The target is a type II toxin-antitoxin system RelE/ParE family toxin from Prosthecobacter sp.: MTPITWDDEAKCELNCSALYLAKRGGRELGERFLKEVETAVAGAGNDPARHRKFRRDARKVRVERFPYHVVYWHDEADGSIHIVAIAHTSREPDYWRERVPN

The starting binder is a 122-residue nanobody: QVQLVESGGGSVQPGGSLRLSCVVSGYTGKIKAAGWFRQVPGKGLEWVSGILLTFEVAYYADSVKGRFTISQDNAKNTVYLQMNSLKPEDTAMYYCAASSGTYILLGDFDYWGKGTQVTVSS

A model of the two together, with the target as the first chain:
């Protein structure tokens, strides 16, 4: 399996976004969001290079049916991915730029 | 039918370590989140740590960050809390909680254990 690590801020974004959606649309909506994030993260892990680099060497994959992307960085040396952000599409395009591994 | 049983509590001197275990039995659906809470008699519950089991992503209260580690063993249906560098203020009854949803920080857990006592004293 592809090793997956999470930026501390991305962890916060995951939890806060799921809670926000659950409060607005009920528990099922929050659970659906997390399932779609799971699918997006799995897709990135299965084929890390499928999504082209877009900013700061990071790549993104859409969270299906939600206005979010999973932003990740691919360590080509060991094949791992680092989850940089769970980014709402209304945020500045590279607000997460300081989270990208050097 | 779902039961959570905590173990591993006890007495320890300041600076010591304990590992709490929470065994989940009667598990008929997916548990998506688990966590630990603690309570000093006469006070409210304080959230300590939580984990989103699907993502294996852990969260910590500021008061325990860096000292406590939550983890899981899916094969044993067990959630752990490794507690290092224990302080007298960590003395409390520790409760395991689990949810089929993702309400770690809301305290909206579906299932609760009966607790295990942790006492830190010199």
């Amino acid at each position: 399996m592809t090793p997956i690590t999470w930026d501390d801020e991305a962890k916060c974004e995951l939890n806060c976004s799921a809670l926000y959606l659950a409060k607005r649309g009920g528990r099922e909506l929050g659970e659906r969001f997390l399932k779609e994030v799971e699918t997006a993260v799995a897709g990135a892990g299965n084929d890390p290079a499928r999504h082209r680099k877009f900013r700061r060497d990071a790549r993104k994959v859409r969270v299906e049916r939600f206005p979010y992307h999973v932003v990740y960085w691919h360590d080509e040396a060991d094949g791992s991915i680092h989850i940089v952000a769970i980014a709402h599409t209304s945020r500045e395009p590279d607000y997460w730029r300081e989270r990208v591994p050097n | 039918q779902v039961q959570l049983v905590e173990s591993g509590g006890g007495s320890v001197q300041p600076g010591g370590s304990l590992r709490l275990s929470c065994v989940v039995s009667g598990y008929t659906g997916k548990i998506k989140a688990a966590g630990w809470f603690r309570q000093v008699p006469g006070k409210g519950l304080e959230w300590v740590s939580g984990i989103l089991l699907t993502f294996e992503v852990a969260y910590y209260a500021d008061s325990v960050k860096g000292r406590f580690t939550i983890s899981q063993d899916n094969a044993k249906n067990t959630v752990y809390l490794q507690m290092n560098s224990l302080k007298p203020e960590d003395t409390a009854m520790y409760y395991c909680a689990a949810s089929s949803g993702t309400y770690i920080l809301l305290g909206d857990f579906d299932y609760w254990g009966k607790g295990t006592q942790v006492t830190v004293s010199s």

The site is a largely helical surface bordered by strand residues I4 and W6. Here the target offers nonpolar side chains, including L14, L19, L34 and V37, among charged ones such as K11, R27, E31 and E38. The nanobody meets it with two loops, CDR2 near target W6 and CDR3 near target R27. Numbering is sequential along each chain and follows no antibody scheme.

All structures and binding outcomes here are computed predictions, not measurements. Each design is made from, and compared with, the best one so far, called the parent sequence.

The first swap is V57A in CDR2, where valine rests against target W6 and K11. The design scores far below the parent sequence and has no reliable predicted pose. Losing two methyl groups may loosen packing that this starting interface needs.

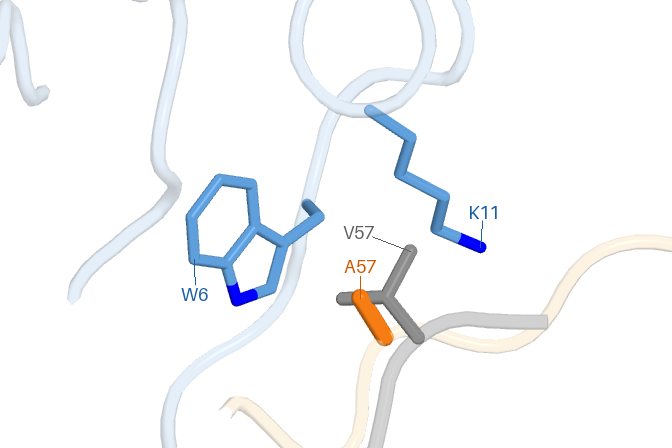
V57A beside target W6 and K11, with the old side chain gray, the new one orange and target residues blue. These views use one predicted model apiece and draw its polar contacts as dashes; the text goes by what most predictions agree on, which may be fewer bonds.

L52N and S100N replace a leucine touching target L14 and a serine hydrogen-bonded to target R27. This pair scores far below the parent sequence, with no dependable placement on the target. A polar amide may suit L14 poorly, but the two effects cannot be separated.

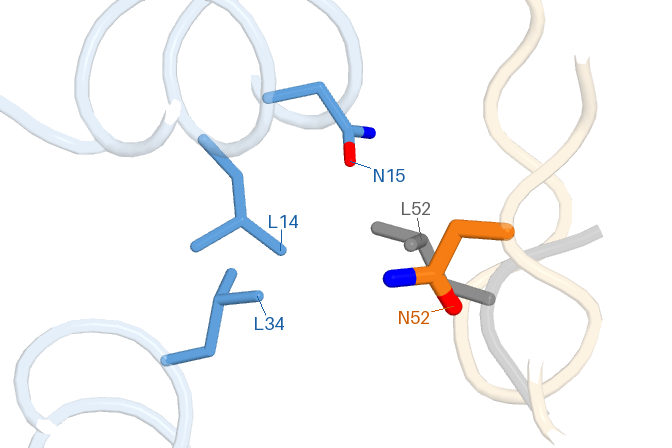
L52N with target L14, N15 and L34.

F55L changes a CDR2 ring that lies among target W6, L14, L34, V37 and E38. The result is about level with the parent sequence, and the swap is not kept. Leucine retains W6, V37 and E38, reaches V41 and forms a backbone hydrogen bond to W6. These gains may offset its lost contacts with L14 and L34, and binder L52's separation from L14.

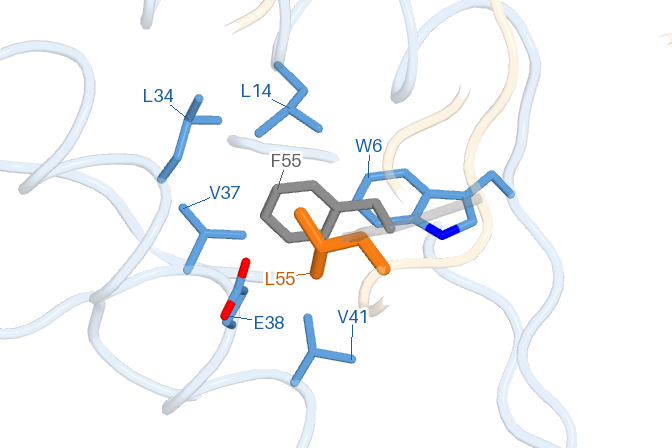
F55L among target W6, L14, L34, V37, E38 and V41.

The next design combines F55L with T102Y, at a CDR3 threonine touching target L34. It scores above the parent sequence and takes its place. Binder L55 repeats the contacts just described, while Y102 lies against target L34 and K35 and hydrogen-bonds to E38. Since F55L alone is neutral, tyrosine appears to make the difference, perhaps by spanning nonpolar surface to reach a carboxylate.

The pose also shifts. Target E38 gains a salt bridge from binder K32 and a hydrogen bond from T54, and binder E56 meets target I4. Binder L52 leaves target L14, and S100 and D110 lose their bonds to target R27.

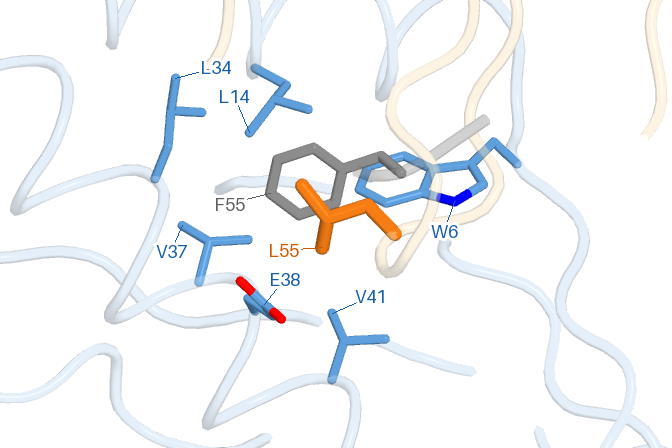
F55L in the paired design, with target W6, V37, E38 and V41.

Y102I replaces the tyrosine that now contacts target L34, K35 and E38. The design scores below the parent sequence. Isoleucine touches target E31 and L34 but has no hydroxyl for E38, and the new contacts of binder K32, T54 and E56 disappear. Tyrosine therefore seems to support the wider arrangement.

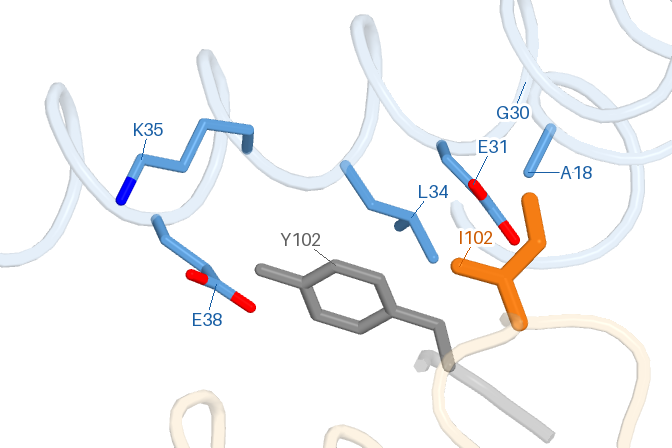
Y102I with target E31, L34, K35 and E38.

L55G removes the side chain lodged among target W6, V37, E38 and V41, while Y102F removes the hydroxyl bonded to E38. Together they score far below the parent sequence, and the pose is uncertain. Lost packing, a more flexible loop and the missing hydrogen bond could each contribute.

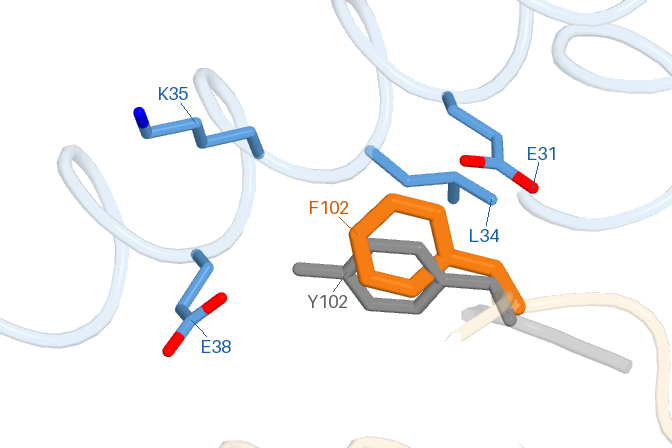
Y102F laid onto the parent pose, with target E31, L34, K35 and E38.

L55I, V57L, L105V and L106A alter both loops. Binder L55 and V57 flank target W6, L105 touches target N15, and L106 grazes target L19 and R27. The combination scores far below the parent sequence and yields no trustworthy complex. Every replacement is nonpolar, which suggests that shape matters as well as hydrophobicity, though no single swap can be blamed.

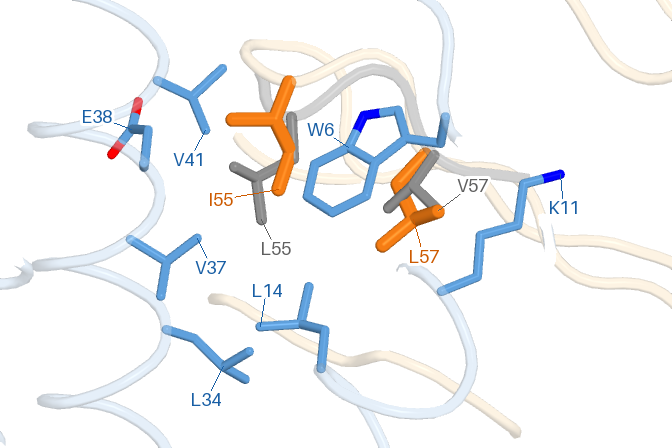
L55I and V57L with target W6, K11, V37, E38 and V41.

Y59M and L106F replace a tyrosine that lies along target K11 and bonds to its backbone, and the leucine skimming target L19 and R27. The design scores far below the parent sequence. Although F106 reaches target A22, R27 and E31, M59 only brushes target N15, and binder E56 leaves target I4. The added ring may not repay the loss at K11.

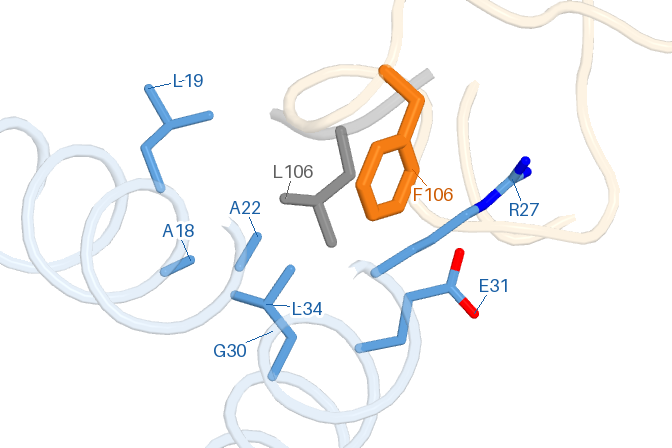
L106F with target L19, A22, R27 and E31.

L55Y puts tyrosine where leucine contacts target W6, V37, E38 and V41. It scores far below the parent sequence, with no convincing pose. Phenylalanine is tolerated here in the starting binder, so the difficulty may be burying a hydroxyl, or fitting a ring now that the pose has shifted.

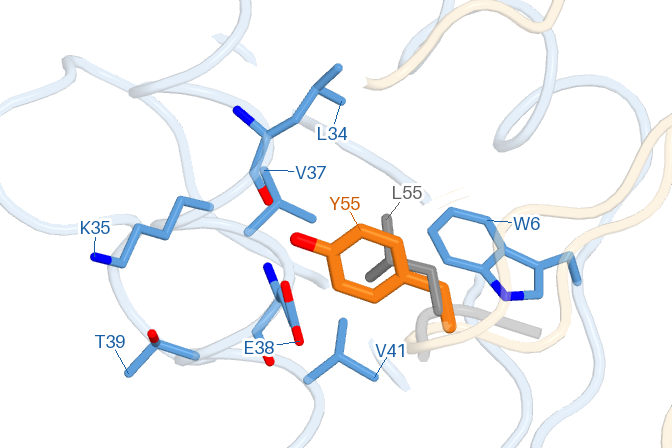
L55Y laid onto the parent pose, with target W6, V37, E38 and V41.

Y59Q and Y102L exchange the tyrosines bonded to target K11 and E38, respectively. This design scores far below the parent sequence and cannot be placed reliably. Presumably the replacements fail to reproduce a broad ring tipped with a hydrogen-bonding group, at one position or both.

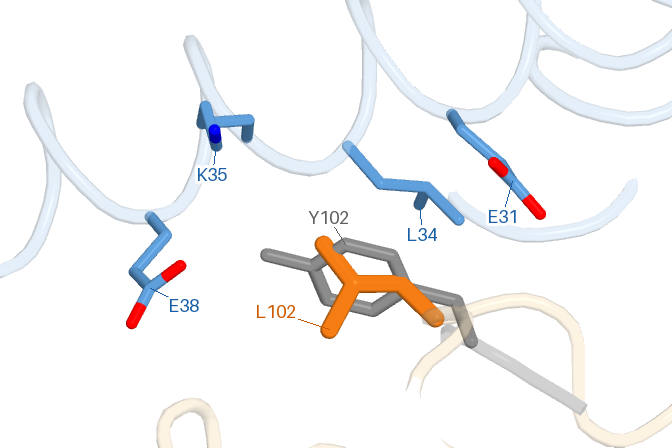
Y102L with target E31, L34, K35 and E38.

G107Y adds a ring at a CDR3 position with no consistent target contact. It scores about the same as the parent sequence and is set aside. Tyrosine finds no lasting partner either, so its bulk probably stays outside the interface.

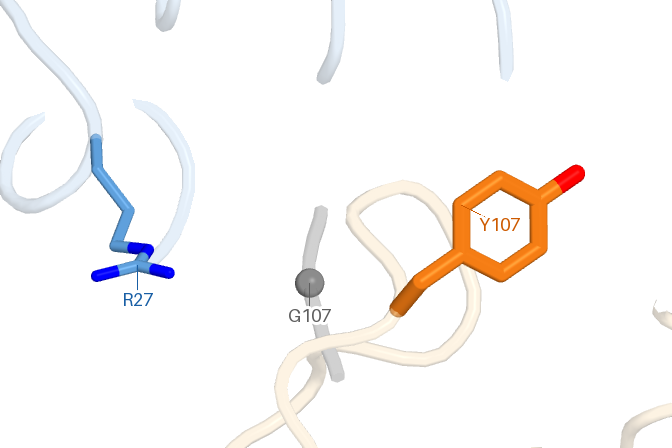
G107Y and target R27.

V57A and A58T change the valine against target W6 and K11 and the alanine whose backbone bonds to K11. The pair roughly matches the parent sequence and is not adopted. A57 keeps both contacts, and T58 adds a hydrogen bond to target K11. The contrast with the first design may reflect help from threonine or from the swaps already carried forward.

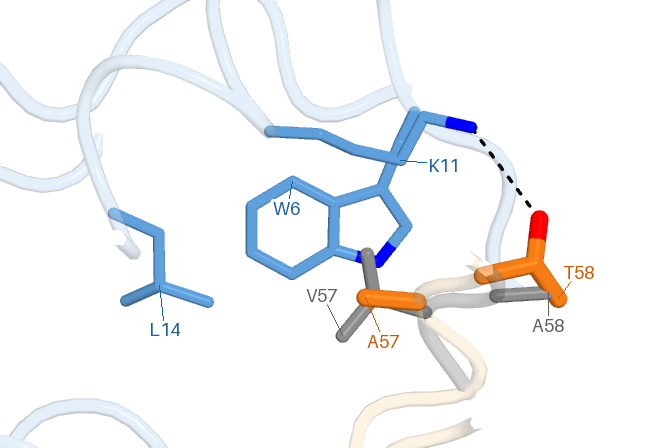
V57A and A58T with target W6, K11 and L14.

G107D places a negative charge at the glycine that lacks a regular target partner. The outcome is essentially unchanged, and glycine stays. Aspartate makes no persistent contact, again suggesting a position with little part in the interface.

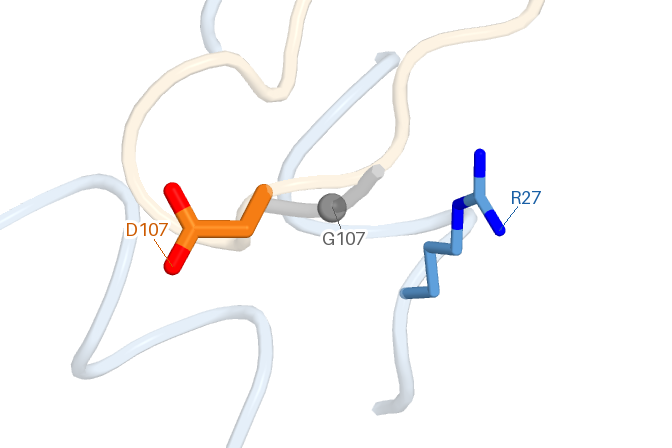
G107D and target R27.

L55I and Y59R replace the CDR2 residues that pack against and hydrogen-bond to target W6 and K11, respectively. They score far below the parent sequence, leaving the pose unresolved. Isoleucine's branch near the backbone might fit poorly, or arginine might be repelled by K11, but neither swap is tested alone.

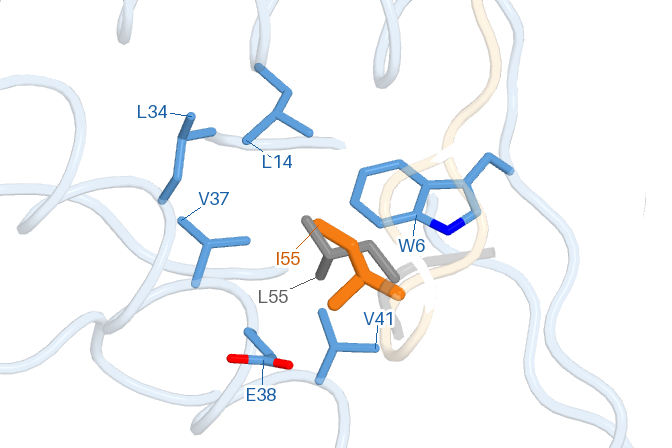
L55I with target W6, V37, E38 and V41.

E56R reverses the charge of the CDR2 residue resting on target I4. This design scores above the parent sequence and is carried forward. Arginine keeps that contact and adds a hydrogen bond to the backbone of target T2. Its long side chain can donate to a carbonyl, which a charged glutamate cannot, and this plausibly explains the gain.

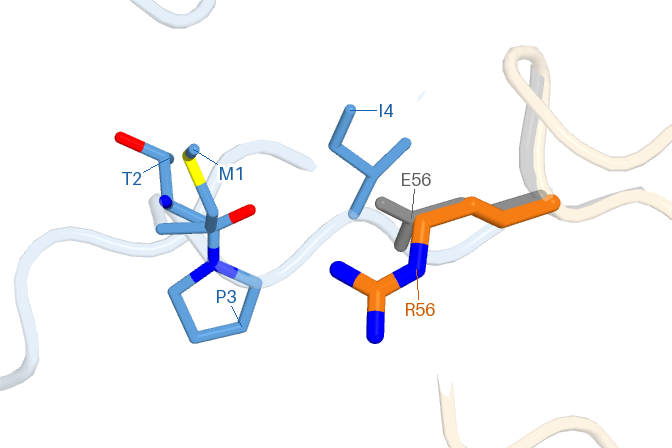
E56R with target M1, T2, P3 and I4.

K32R, T54S, V57A and Y103F come together. Binder K32, in CDR1, and T54 both bond to target E38, V57 touches target W6 and K11, and Y103 has no stable contact in the current pose. The design scores above the parent sequence, and all four swaps are kept.

F103 settles among target A18, L19, A22, R27, G30, E31 and L34, with a backbone hydrogen bond to E31, and binder Y102 gains one to E31 too. S54 and A57 preserve their predecessors' contacts, while R32 lacks the salt bridge and R56 loses its bond to target T2. Removing a hydroxyl may let ring 103 enter a mostly nonpolar hollow, although the gain belongs to the whole set.

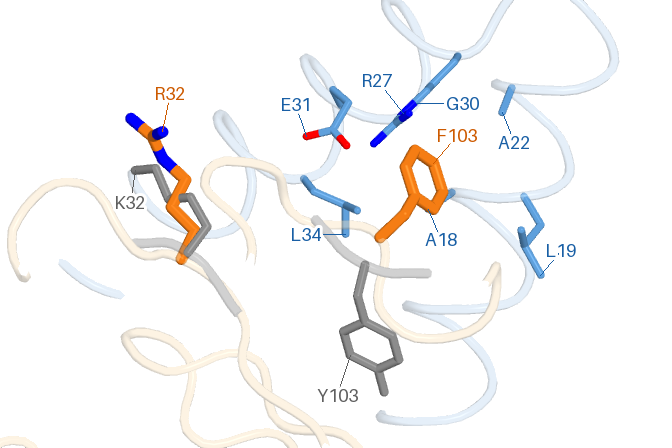
Y103F and K32R with target A18, L19, A22, R27, G30, E31 and L34.

T28I and G29S in CDR1 are joined by G101S and G107E in CDR3. Of the old residues, only G101 makes even light contact, with target E31. The result scores far below the parent sequence. S101 hydrogen-bonds to target R27 and E31, but binder F103 loses its contact with A22 and its backbone bond to E31, and binder Y59 leaves target N15. Disturbed packing may outweigh the new bonds.

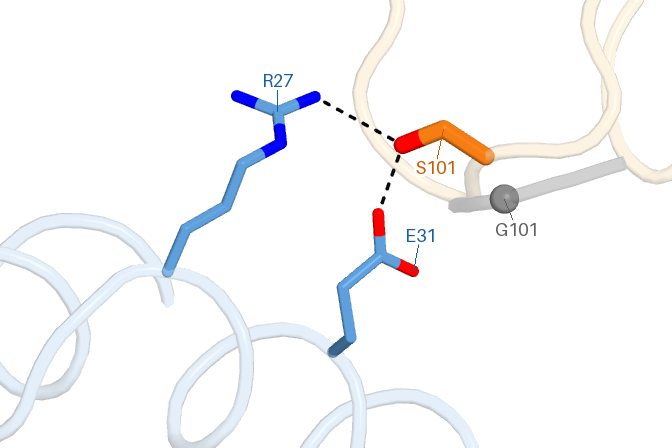
G101S in the combined design, with target R27 and E31.

G101S alone changes just that glycine beside target E31. It scores on a par with the parent sequence and is not retained. Serine again bonds to target R27 and E31 while F103 loses its backbone bond, apparently an even trade. The preceding drop therefore seems to require one or more of the other swaps.

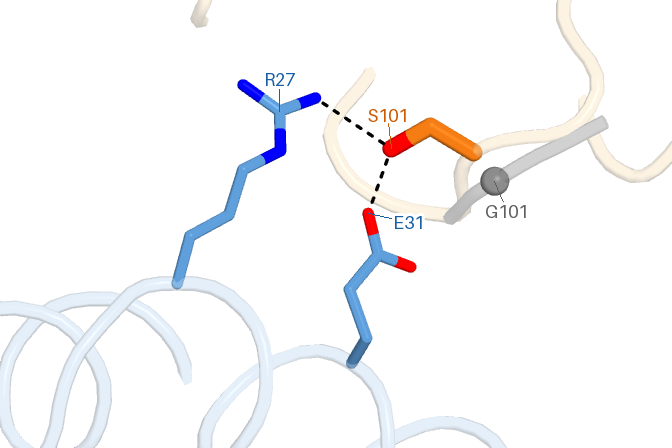
G101S alone, with target R27 and E31.

A58I, Y102D, L106Q and D108A all change contacting residues. Binder A58 bonds through its backbone to target K11, Y102 spans target E31, L34, K35 and E38, L106 touches target L19, and D108 forms a salt bridge with target R27. The design scores far below the parent sequence.

In a shifted pose, I58 keeps the backbone bond, but D102 retains only target L34, Q106 just reaches target R27, and A108 has no steady partner. Binder S54 and Y59 lose their bonds to target E38 and K11, though some contacts form elsewhere. An aspartate between two target glutamates and a missing salt bridge are both plausible costs.

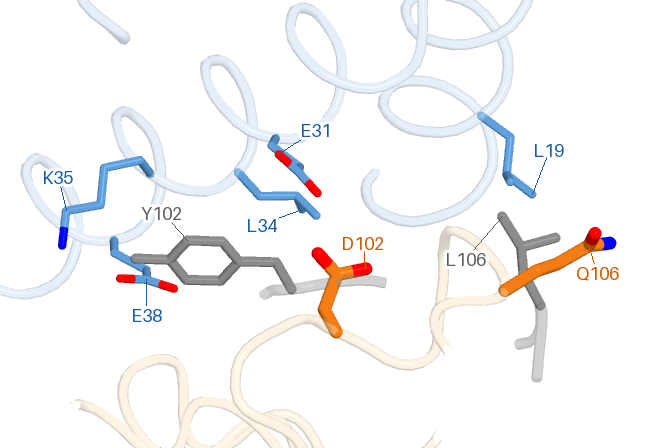
Y102D and L106Q with target L19, E31, L34, K35 and E38.

The best design overall carries K32R, T54S, F55L, E56R, V57A, T102Y and Y103F. It scores far above the starting nanobody, and its interface is predicted with confidence.

Its sequence is: QVQLVESGGGSVQPGGSLRLSCVVSGYTGKIRAAGWFRQVPGKGLEWVSGILLSLRAAYYADSVKGRFTISQDNAKNTVYLQMNSLKPEDTAMYYCAASSGYFILLGDFDYWGKGTQVTVSS

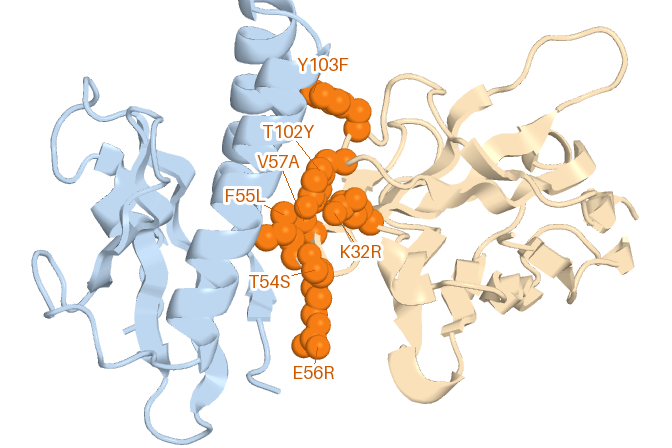
The final complex, with the target pale blue, the binder pale orange and side chains that differ from the start as orange spheres.

The predictions favor a binder that joins closely fitted nonpolar packing to well-placed polar bonds. In CDR2, this means leucine at 55 against target W6, V37 and V41, a small hydroxyl side chain at 54 for target E38, a small nonpolar one at 57, and tyrosine at 59 along target K11. Arginine is favored over glutamate at 56, although its bond to target T2 does not persist.

In CDR3, they favor tyrosine at 102, lying across target L34 and K35 and bonding to E38. The best model also has phenylalanine at 103 between target A18, A22 and L34, leucines at 105 and 106 against target N15 and L19, and aspartate at 108 facing target R27, though none of these is tested alone. They disfavor tyrosine at 55, isoleucine at 102, and the tested combinations that remove binder L55, Y59 or Y102. Extra bulk or charge at 107, where the side chain finds no partner, brings no predicted gain in binding.